# Designing a minibinder against a bacterial heptose phosphatase

How does a small protein grip a surface that mixes exposed backbone, hydrophobic patches and charged side chains? Each needs a different partner, and every polar group buried gives up contact with water. This is the problem posed by bacterial D,D-heptose 1,7-bisphosphate phosphatase, approached here with a 91-residue minibinder. The structures and effects described are unverified predictions from a model, not measurements.

Target: MPDFLTEIDQSWTLFLDRDGVINKRPPNDYVKSWAEFEFLPGVLEALQIFTKKFRRIIIVTNQQGIGKNIMTPEELQCIHDQLILEVEKSGGRIDAIYFCPDLATRPNSCRKPSVKMAMQAKIDLPEIDLAKSIMAGDTLSDLQFGRNAGMKTVFINTNDSSMPATEYDLNYHSLHAFARAINAND

Starting binder: DERRYRLRFDSRSDSRFRVRYRSRSGDEYRVYVRLRRRDRDRDRYRVQFLARNPPSNSESSLRIVADGDEVIFSLRASDVESFEAEPIRSR

Predicted structure:
């Protein structure tokens, strides 16, 4: 089985889902304020490791709560400001955050598994090479997003969920476990 | 055919900006950026995208360049119906 971990260098980009990868996923709800945002264990250390290994670290997140009028884009921006602040305070880096506010029913939506957020990232940061990119996510739509964009895929299985092995290239129980695996291959 | 929008800012207090624009296809874009000084280069900036939605119908052509006390937002003229940008004030 090919193992791309030894190939990661400053030509590589990391794409991350937010909910269920960086923060705890609230059951049947949305993170609507910073008070509701809770880092998963080891994520800040993981981002420190990724900061040393990757040229760019990009978050791509479906945020249907905006399309449902449950929260505003301004409230999301406040959450992301605090997220970036905490990551930077711990020595990590996030280069950009992309969100899709669309309802799941919207035709031609930007929601993952559509690659529109990845394509926008490449326009904004032309050095991104999608073939030297990793999508780490906890849902089928994340893994399909990565595959549709030509990325390597990493399943982050925080909740010990079932996922067919054909849907991902590698899997780990947490983002922290993935980061430690990258660091061990150094 | 580029449309350019220039905004002067107080580099001592303004570092974050809210951009809103509407495309002719009806997409509404919200872009939140922070201008980060390059290390030891007080007149040059790195753009950090704090939040950005991609359009549902087309890719956004928005480019952002900042130098000194001025930031320039550039878009294809055929893509934009309305445009606003403003600093986000710290408290």
């Amino acid at each position: 089985m090919p193992d791309f971990l030894t190939e990661i260098d400053q030509s590589w980009t990391l794409f991350l889902d937010r909910d269920g990868v960086i923060n705890k996923r609230p059951p049947n709800d949305y993170v609507k304020s910073w008070a509701e945002f809770e880092f998963l264990p080891g994520v800040l250390e993981a981002l420190q490791i990724f900061t040393k290994k990757f040229r760019r670290i990009i978050i791509v997140t479906n945020q249907q709560g905006i399309g449902k009028n449950i929260m505003t884009p301004e409230e999301l921006q406040c959450i992301h400001d605090q997220l970036i602040l905490e990551v930077e305070k711990s020595g990590g880096r996030i280069d950009a955050i992309y969100f899709c506010p669309d309802l799941a029913t919207r035709p031609n939506s930007c929601r993952k598994p559509s690659v529109k957020m990845a394509m926008q990232a490449k326009i904004d940061l032309p050095e991104i090479d999608l073939a030297k990119s990793i999508m780490a996510g906890d849902t089928l739509s994340d893994l399909q997003f990565g595959r549709n964009a030509g990325m390597k895929t990493v399943f982050i299985n925080t909740n010990d969920s079932s996922m067919p092995a054909t849907e991902y290239d590698l899997n780990y129980h947490s983002l922290h476990a993935f980061a430690r695996a990258i660091n061990a291959n150094d | 055919d580029e449309r350019r929008y220039r905004l002067r800012f107080d580099s001592r207090s303004d570092s974050r900006f809210r951009v809103r624009y509407r495309s002719r296809s009806g997409d509404e874009y919200r872009v939140y950026v922070r201008l980060r000084r390059r290390d030891r280069d007080r007149d040059r900036y790195r753009v950090q995208f704090l939040a950005r939605n991609p359009p549902s119908n087309s890719e956004s052509s928005l480019r952002i360049v900042a130098d000194g006390d001025e930031v320039i937002f550039s878009l294809r003229a055929s893509d934009v119906e309305s445009f606003e940008a403003e600093p986000i004030r710290s408290r």

Each candidate adds mutations to the parent, the best binder so far, and is compared with it.

## The strand pairing and its surroundings

R52, on the binder's fourth strand, pairs its backbone with target I97 and F99, rests against Y98 and Q120, and forms a salt bridge with D124. What does R52F do to complex formation?

Result: It is predicted to be strongly disfavoured, and no reliable bound arrangement emerges. Phenylalanine cannot pair with target D124, and its ring may fit poorly where a flexible chain lay.

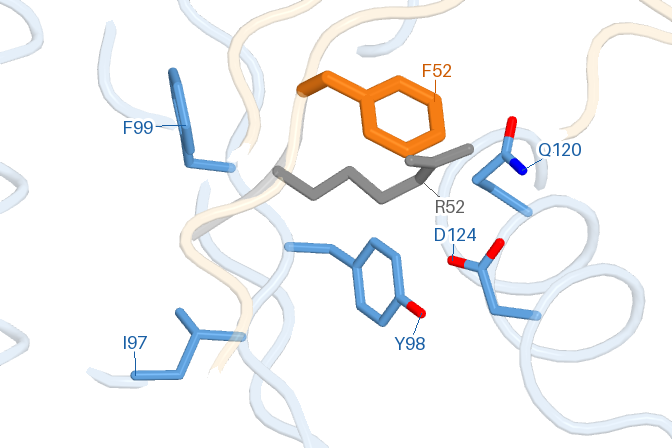
R52F on the parent's pose near target I97, Y98, F99, Q120 and D124, with the old side chain gray, the new one orange and target residues blue. Here and below, any dashes link polar atoms that lie close in one sampled model; the description keeps to bonds found in a majority of the models.

Binder R18 grazes target E74, while R12 and A66 make no lasting contact. If the parent acquires R12D+R18K+A66P, which way does binding move?

Result: Upward, most likely, and this becomes the parent. K18 forms a salt bridge with target E74, binder Y32 also engages E74, and binder Q48 settles against target I84. The closer fit may explain the gain, but no single mutation can be credited.

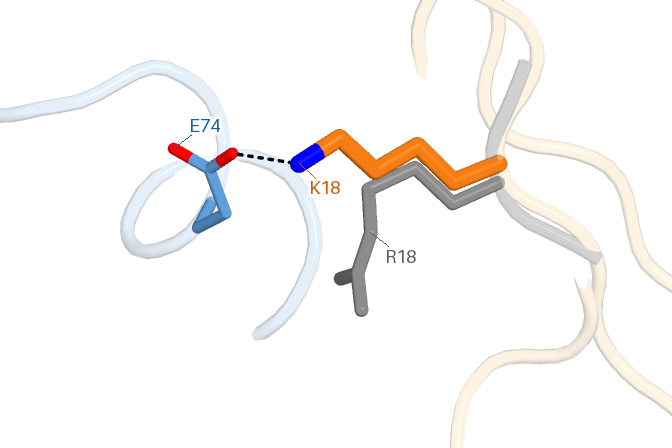
R18K beside target E74.

Binder L50, on the fourth strand, lies against target Q77 and D81, with a backbone hydrogen bond to H80. Is L50Q better, worse or a tie?

Result: Far worse, by prediction, with no convincing docking. Leucine's branched, nonpolar shape probably suits this spot against the target helix, where an amide would be costly to bury.

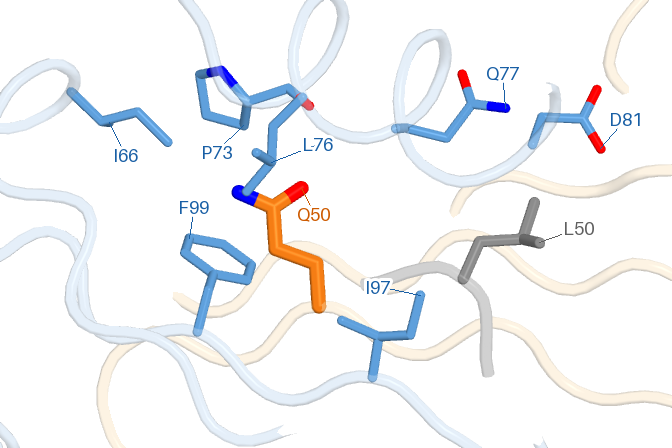
L50Q on the parent's pose near target Q77, D81, I97 and F99.

On either side of L50, binder V47 brushes target D95 and binder L62 brushes target D124. Is V47A+L50P+L62P good or bad for binding?

Result: Very bad, the model predicts, and it finds no dependable complex. Proline lacks a backbone NH, so placing it in the fourth and fifth strands could disrupt the sheet itself.

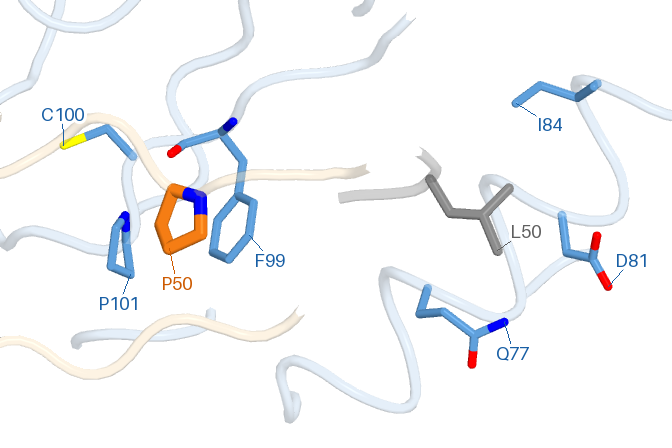
L50P on the parent's pose near target Q77, D81 and I84.

L50M+P55V replaces the same leucine and a loop proline that skims target Q120. Is it likely to hurt the interaction?

Result: Yes, a large loss is expected. M50 touches target D81 and I84 but not Q77 or H80, V55 engages Q120, and binder Y32 draws away from target E74. Being nonpolar may not be enough at position 50, although the loop mutation could share the blame.

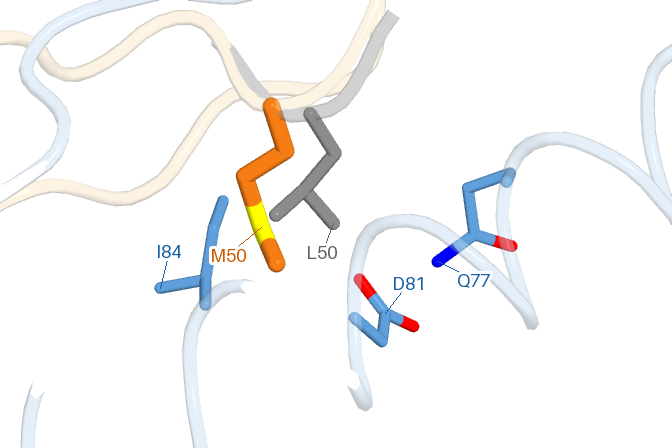
L50M beside target Q77, D81 and I84.

## The helix face and nearby loops

Binder Y32, on the third strand, covers target P73, E74 and Q77 and hydrogen-bonds to E74. Binder Q48 touches target I84 and hydrogen-bonds to E88 and the I94 backbone. How does Y32N+Q48I affect complex formation?

Result: The complex is predicted to be much less favourable. N32 holds only target Q77, I48 makes glancing contacts, and binder L50 loses its packing on Q77 and D81. A new salt bridge from binder R46 to target D95 apparently cannot replace the ring's coverage and glutamine's hydrogen bonds.

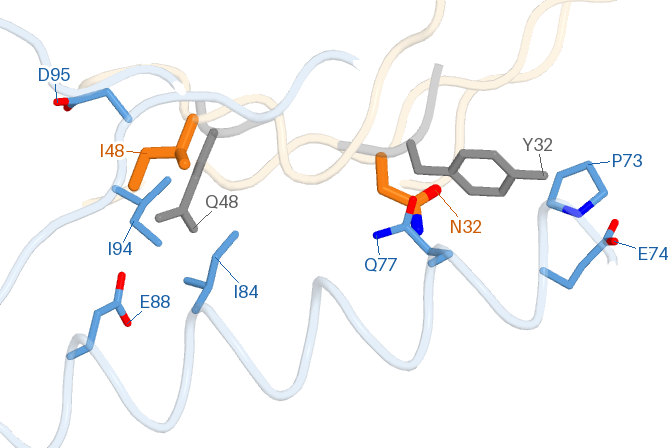
Y32N+Q48I near target P73, E74, Q77, I84, E88 and I94.

Neither D14, in a binder loop, nor V33, on the third strand, steadily touches the target. Where would D14S+V33A send binding?

Result: Up, according to the model, so both are carried forward. The new residues make no steady contact either. Binder Y32 trades its hydrogen bond to target E74 for one to D81, and K18 loses its salt bridge. The effect seems indirect, and the contacts do not explain it.

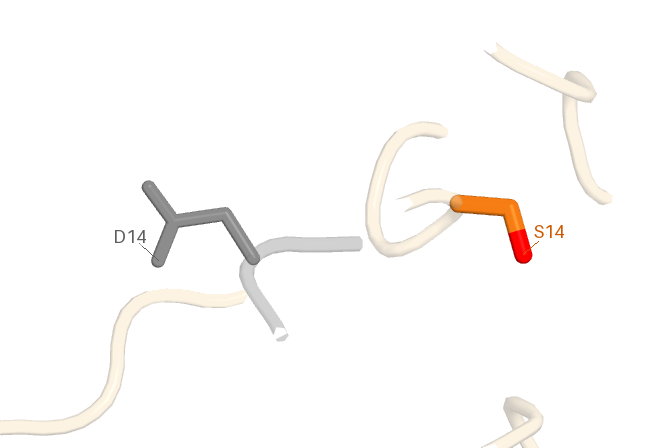
D14S, with the old binder laid onto the new pose and no target residue close enough to draw.

Binder R30, on the third strand, leans on target P73 and forms a salt bridge with E74. Would you tag R30F better, worse or a tie?

Result: Better, as modelled, making this the new parent. F30 nestles against target P73, Q77 and F99, while binder K18 regains E74. The ring probably covers this largely nonpolar patch better than arginine, leaving the charge to its neighbours.

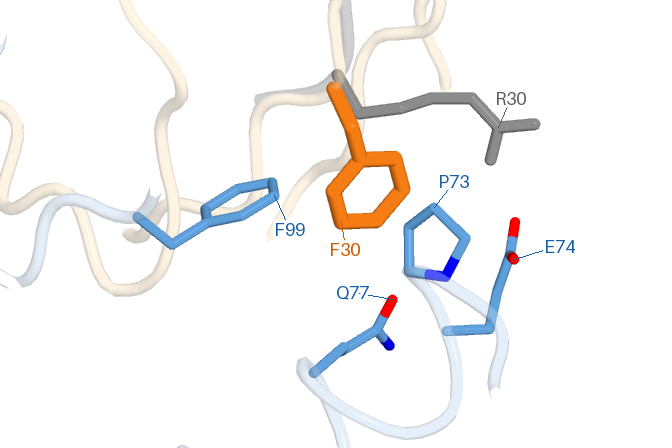
R30F among target P73, E74, Q77 and F99.

Binder D27 pairs with target R106, A51 sits on target F99, and R52 still bridges to target D124. Does D27E+A51T+R52N bode well or badly for binding?

Result: Very badly, in the prediction. E27 keeps its salt bridge, and T51 adds target L76 and H80. N52 retains the backbone pairing but loses Q120 and offers D124 only a hydrogen bond. Binder L50 releases target H80, and binder P54 releases C110 and K116. Arginine's reach and charge may be missed, or threonine may crowd the strand.

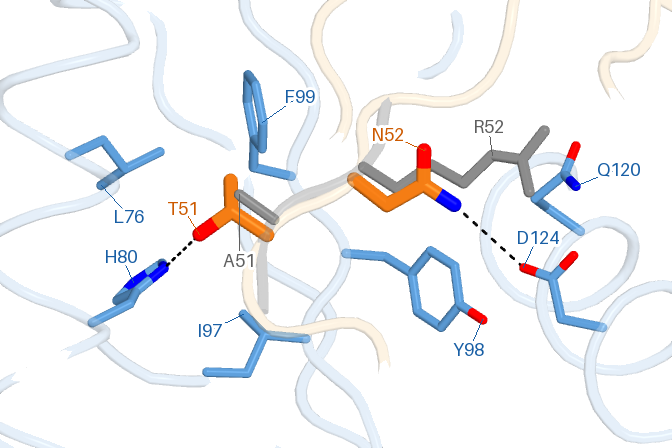
R52N+A51T near target L76, H80, I97, Y98, F99, Q120 and D124.

Binder F30 covers its patch, R36 pairs with target E88, and P55 skims target K116 and Q120. Would F30E+R36G+P55D harm the interaction?

Result: Yes, it likely does. E30 only brushes target P73, G36 has no lasting contact, and D55 makes a backbone hydrogen bond to Q120. Binder R20 loses target E74, and Y32 leaves D81. Swapping a ring for an acid beside acidic E74 is a plausible cause, though not an isolated one.

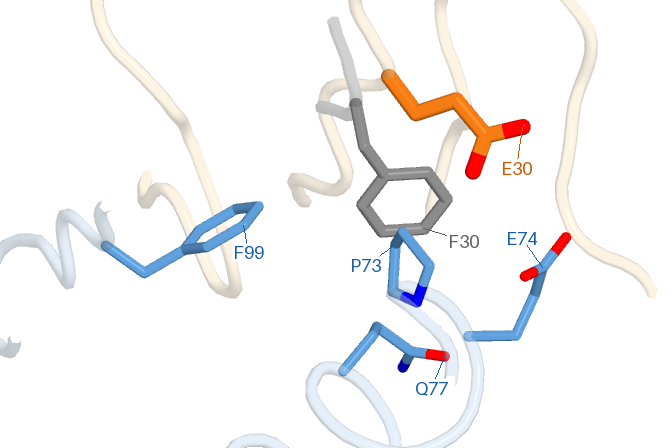
F30E near target P73, E74, Q77 and F99.

## The charged rim and the strands beside it

Binder R46, on the fourth strand, forms a salt bridge with target E127 but sits near target R55 and R56. What effect does R46F have on complex formation?

Result: It is predicted to be essentially unaffected, so the parent stays. F46 finds no steady partner. Losing attraction and repulsion together may roughly cancel.

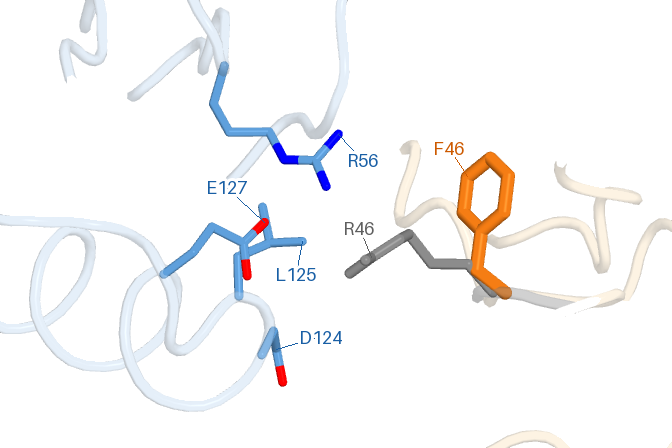
R46F near target R56, D124, L125 and E127.

Binder R16 pairs with target D81, and I88 grazes target Q77. Binder F49 bonds backbone to backbone with target I97 and rests on D124. In which direction would R16S+F49Y+I88E move binding?

Result: Sharply downward, most likely. S16 and E88 make no steady contact, and Y49 now lies on target I84 and I97. Binder L50 takes over the pairing with I97 and the contact with D124, suggesting the strand has slipped out of register. Salt bridges from binder K18 and R36 also disappear.

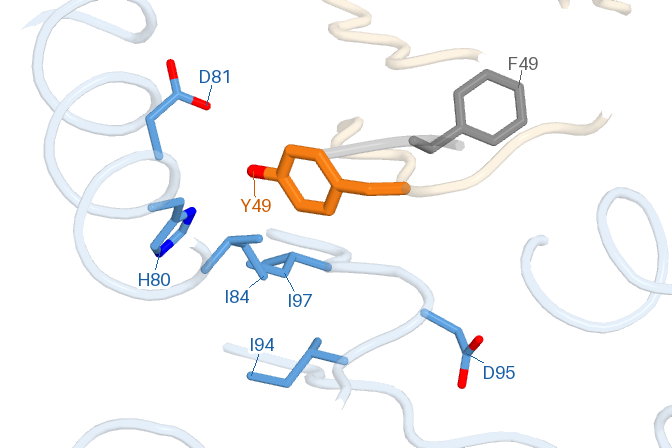
F49Y, with the old binder laid onto the new pose, near target D81, I84, D95 and I97.

Binder L50 now meets target H80 and I84, while R52 holds target I97, F99 and D124. Is L50R+R52V an improvement, a setback or a tie?

Result: A severe setback is predicted, with no trustworthy placement on the target. Charge at a nonpolar position and a short side chain unable to pair with D124 could each be responsible.

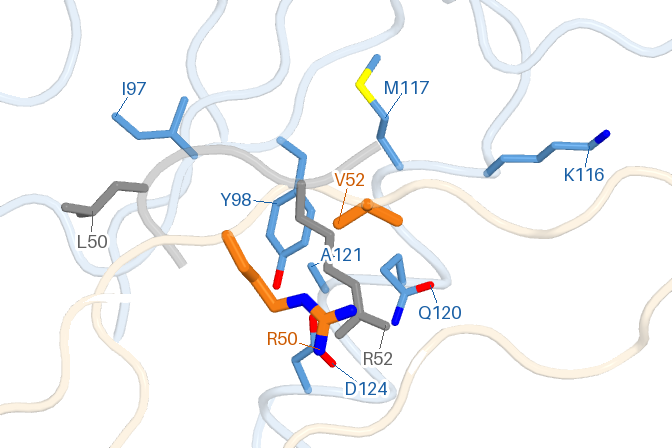
L50R+R52V on the parent's pose near target I97, Y98, Q120 and D124.

Binder K18, on the second strand, forms a salt bridge with target E74. Is K18D good or bad for binding?

Result: Neither, by prediction, and lysine stays. D18 merely brushes target Q77. The bridge seems dispensable, perhaps because binder R20 also serves E74.

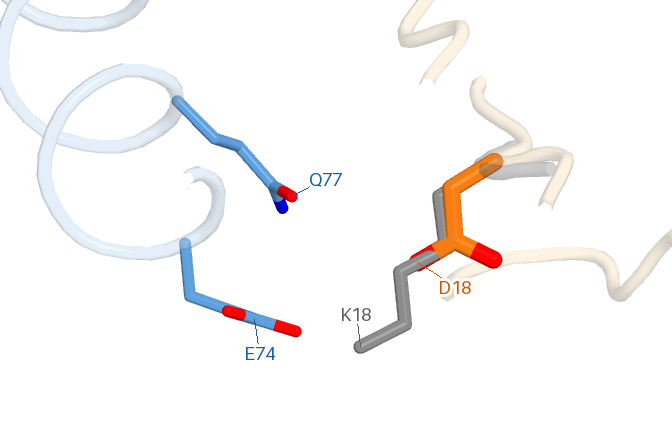
K18D near target E74 and Q77.

Binder S14 has no steady target contact. Is restoring aspartate with S14D likely to hurt?

Result: No, the interaction probably stays the same, and serine is kept. D14 also lacks a partner. This hints that V33A drove the earlier joint gain, although the parent has changed since.

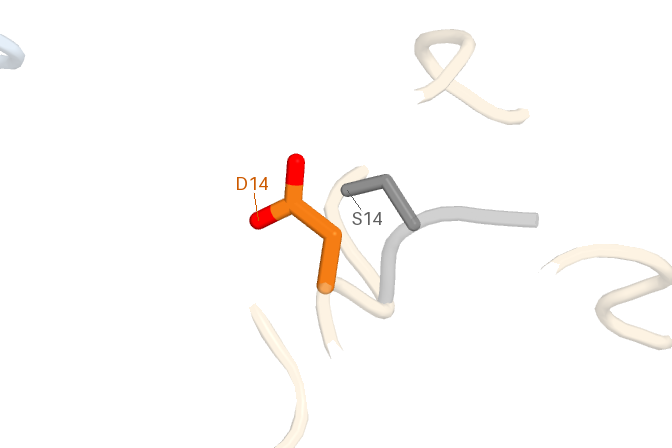
S14D, with no target residue close enough to draw.

Binder R36, on the third strand, forms a salt bridge with target E88. What do you expect R36V to do to complex formation?

Result: Little change is predicted, so the parent stands. V36 makes no steady contact, and binder R46 picks up target D95. Binder R34 also pairs with E88 in the parent, which may make R36 redundant.

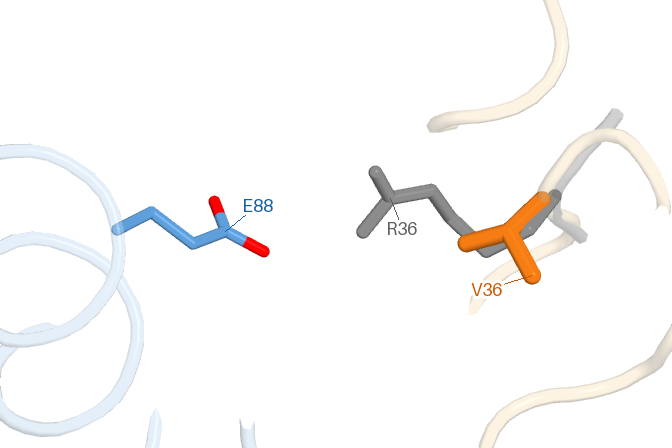
R36V near target E88.

Binder Y32 lies on target Q77 and hydrogen-bonds to D81, while F49 meets target I97 and D124. If the parent acquires Y32K+F49K, where does binding go?

Result: Far downward, the model suggests, and no credible complex appears. Despite the nearby acids, flexible lysines probably cannot replace the rings' broad packing surfaces.

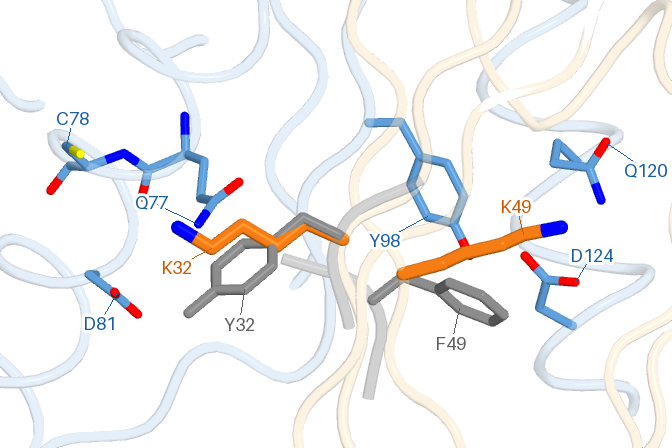
Y32K+F49K on the parent's pose near target Q77, D81, Y98 and D124.

## What this target wants

The best design carries R12D+D14S+R18K+R30F+V33A+A66P. It is predicted to bind far better than the start, with a confidently modelled interface.

Final binder: DERRYRLRFDSDSSSRFKVRYRSRSGDEYFVYARLRRRDRDRDRYRVQFLARNPPSNSESSLRIVPDGDEVIFSLRASDVESFEAEPIRSR

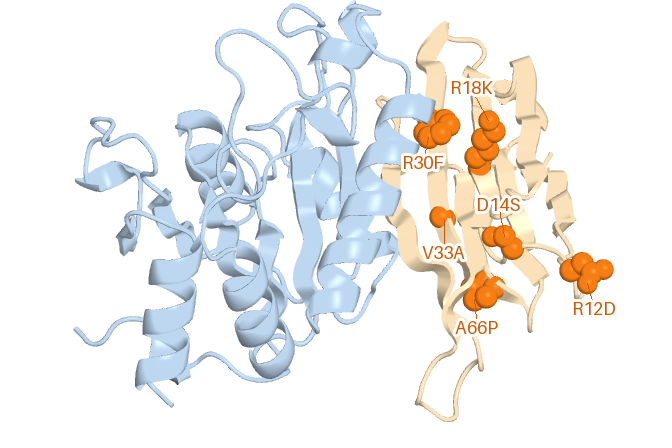
The final complex, with the target pale blue, the binder pale orange and side chains that differ from the start as orange spheres.

The predictions favour a binder strand paired in register with target I97 and F99 through positions 49 and 52. Position 52 prefers a long, positive arginine reaching target D124, and position 50 a leucine against the helix. Phenylalanine at 30 suits the target's P73, Q77 and F99 patch. Less certainly, since they changed only alongside other residues, binder Y32 and F49 supply useful rings and Q48 a hydrogen-bonding amide. In the loop that follows, binder P54 sits against target C110, K116, M117 and Q120.

Salt bridges from binder positions 18, 36 and 46 appear individually dispensable. The predictions argue against replacing L50 or R52, putting proline in the strands, and trading interface rings for small polar or charged side chains.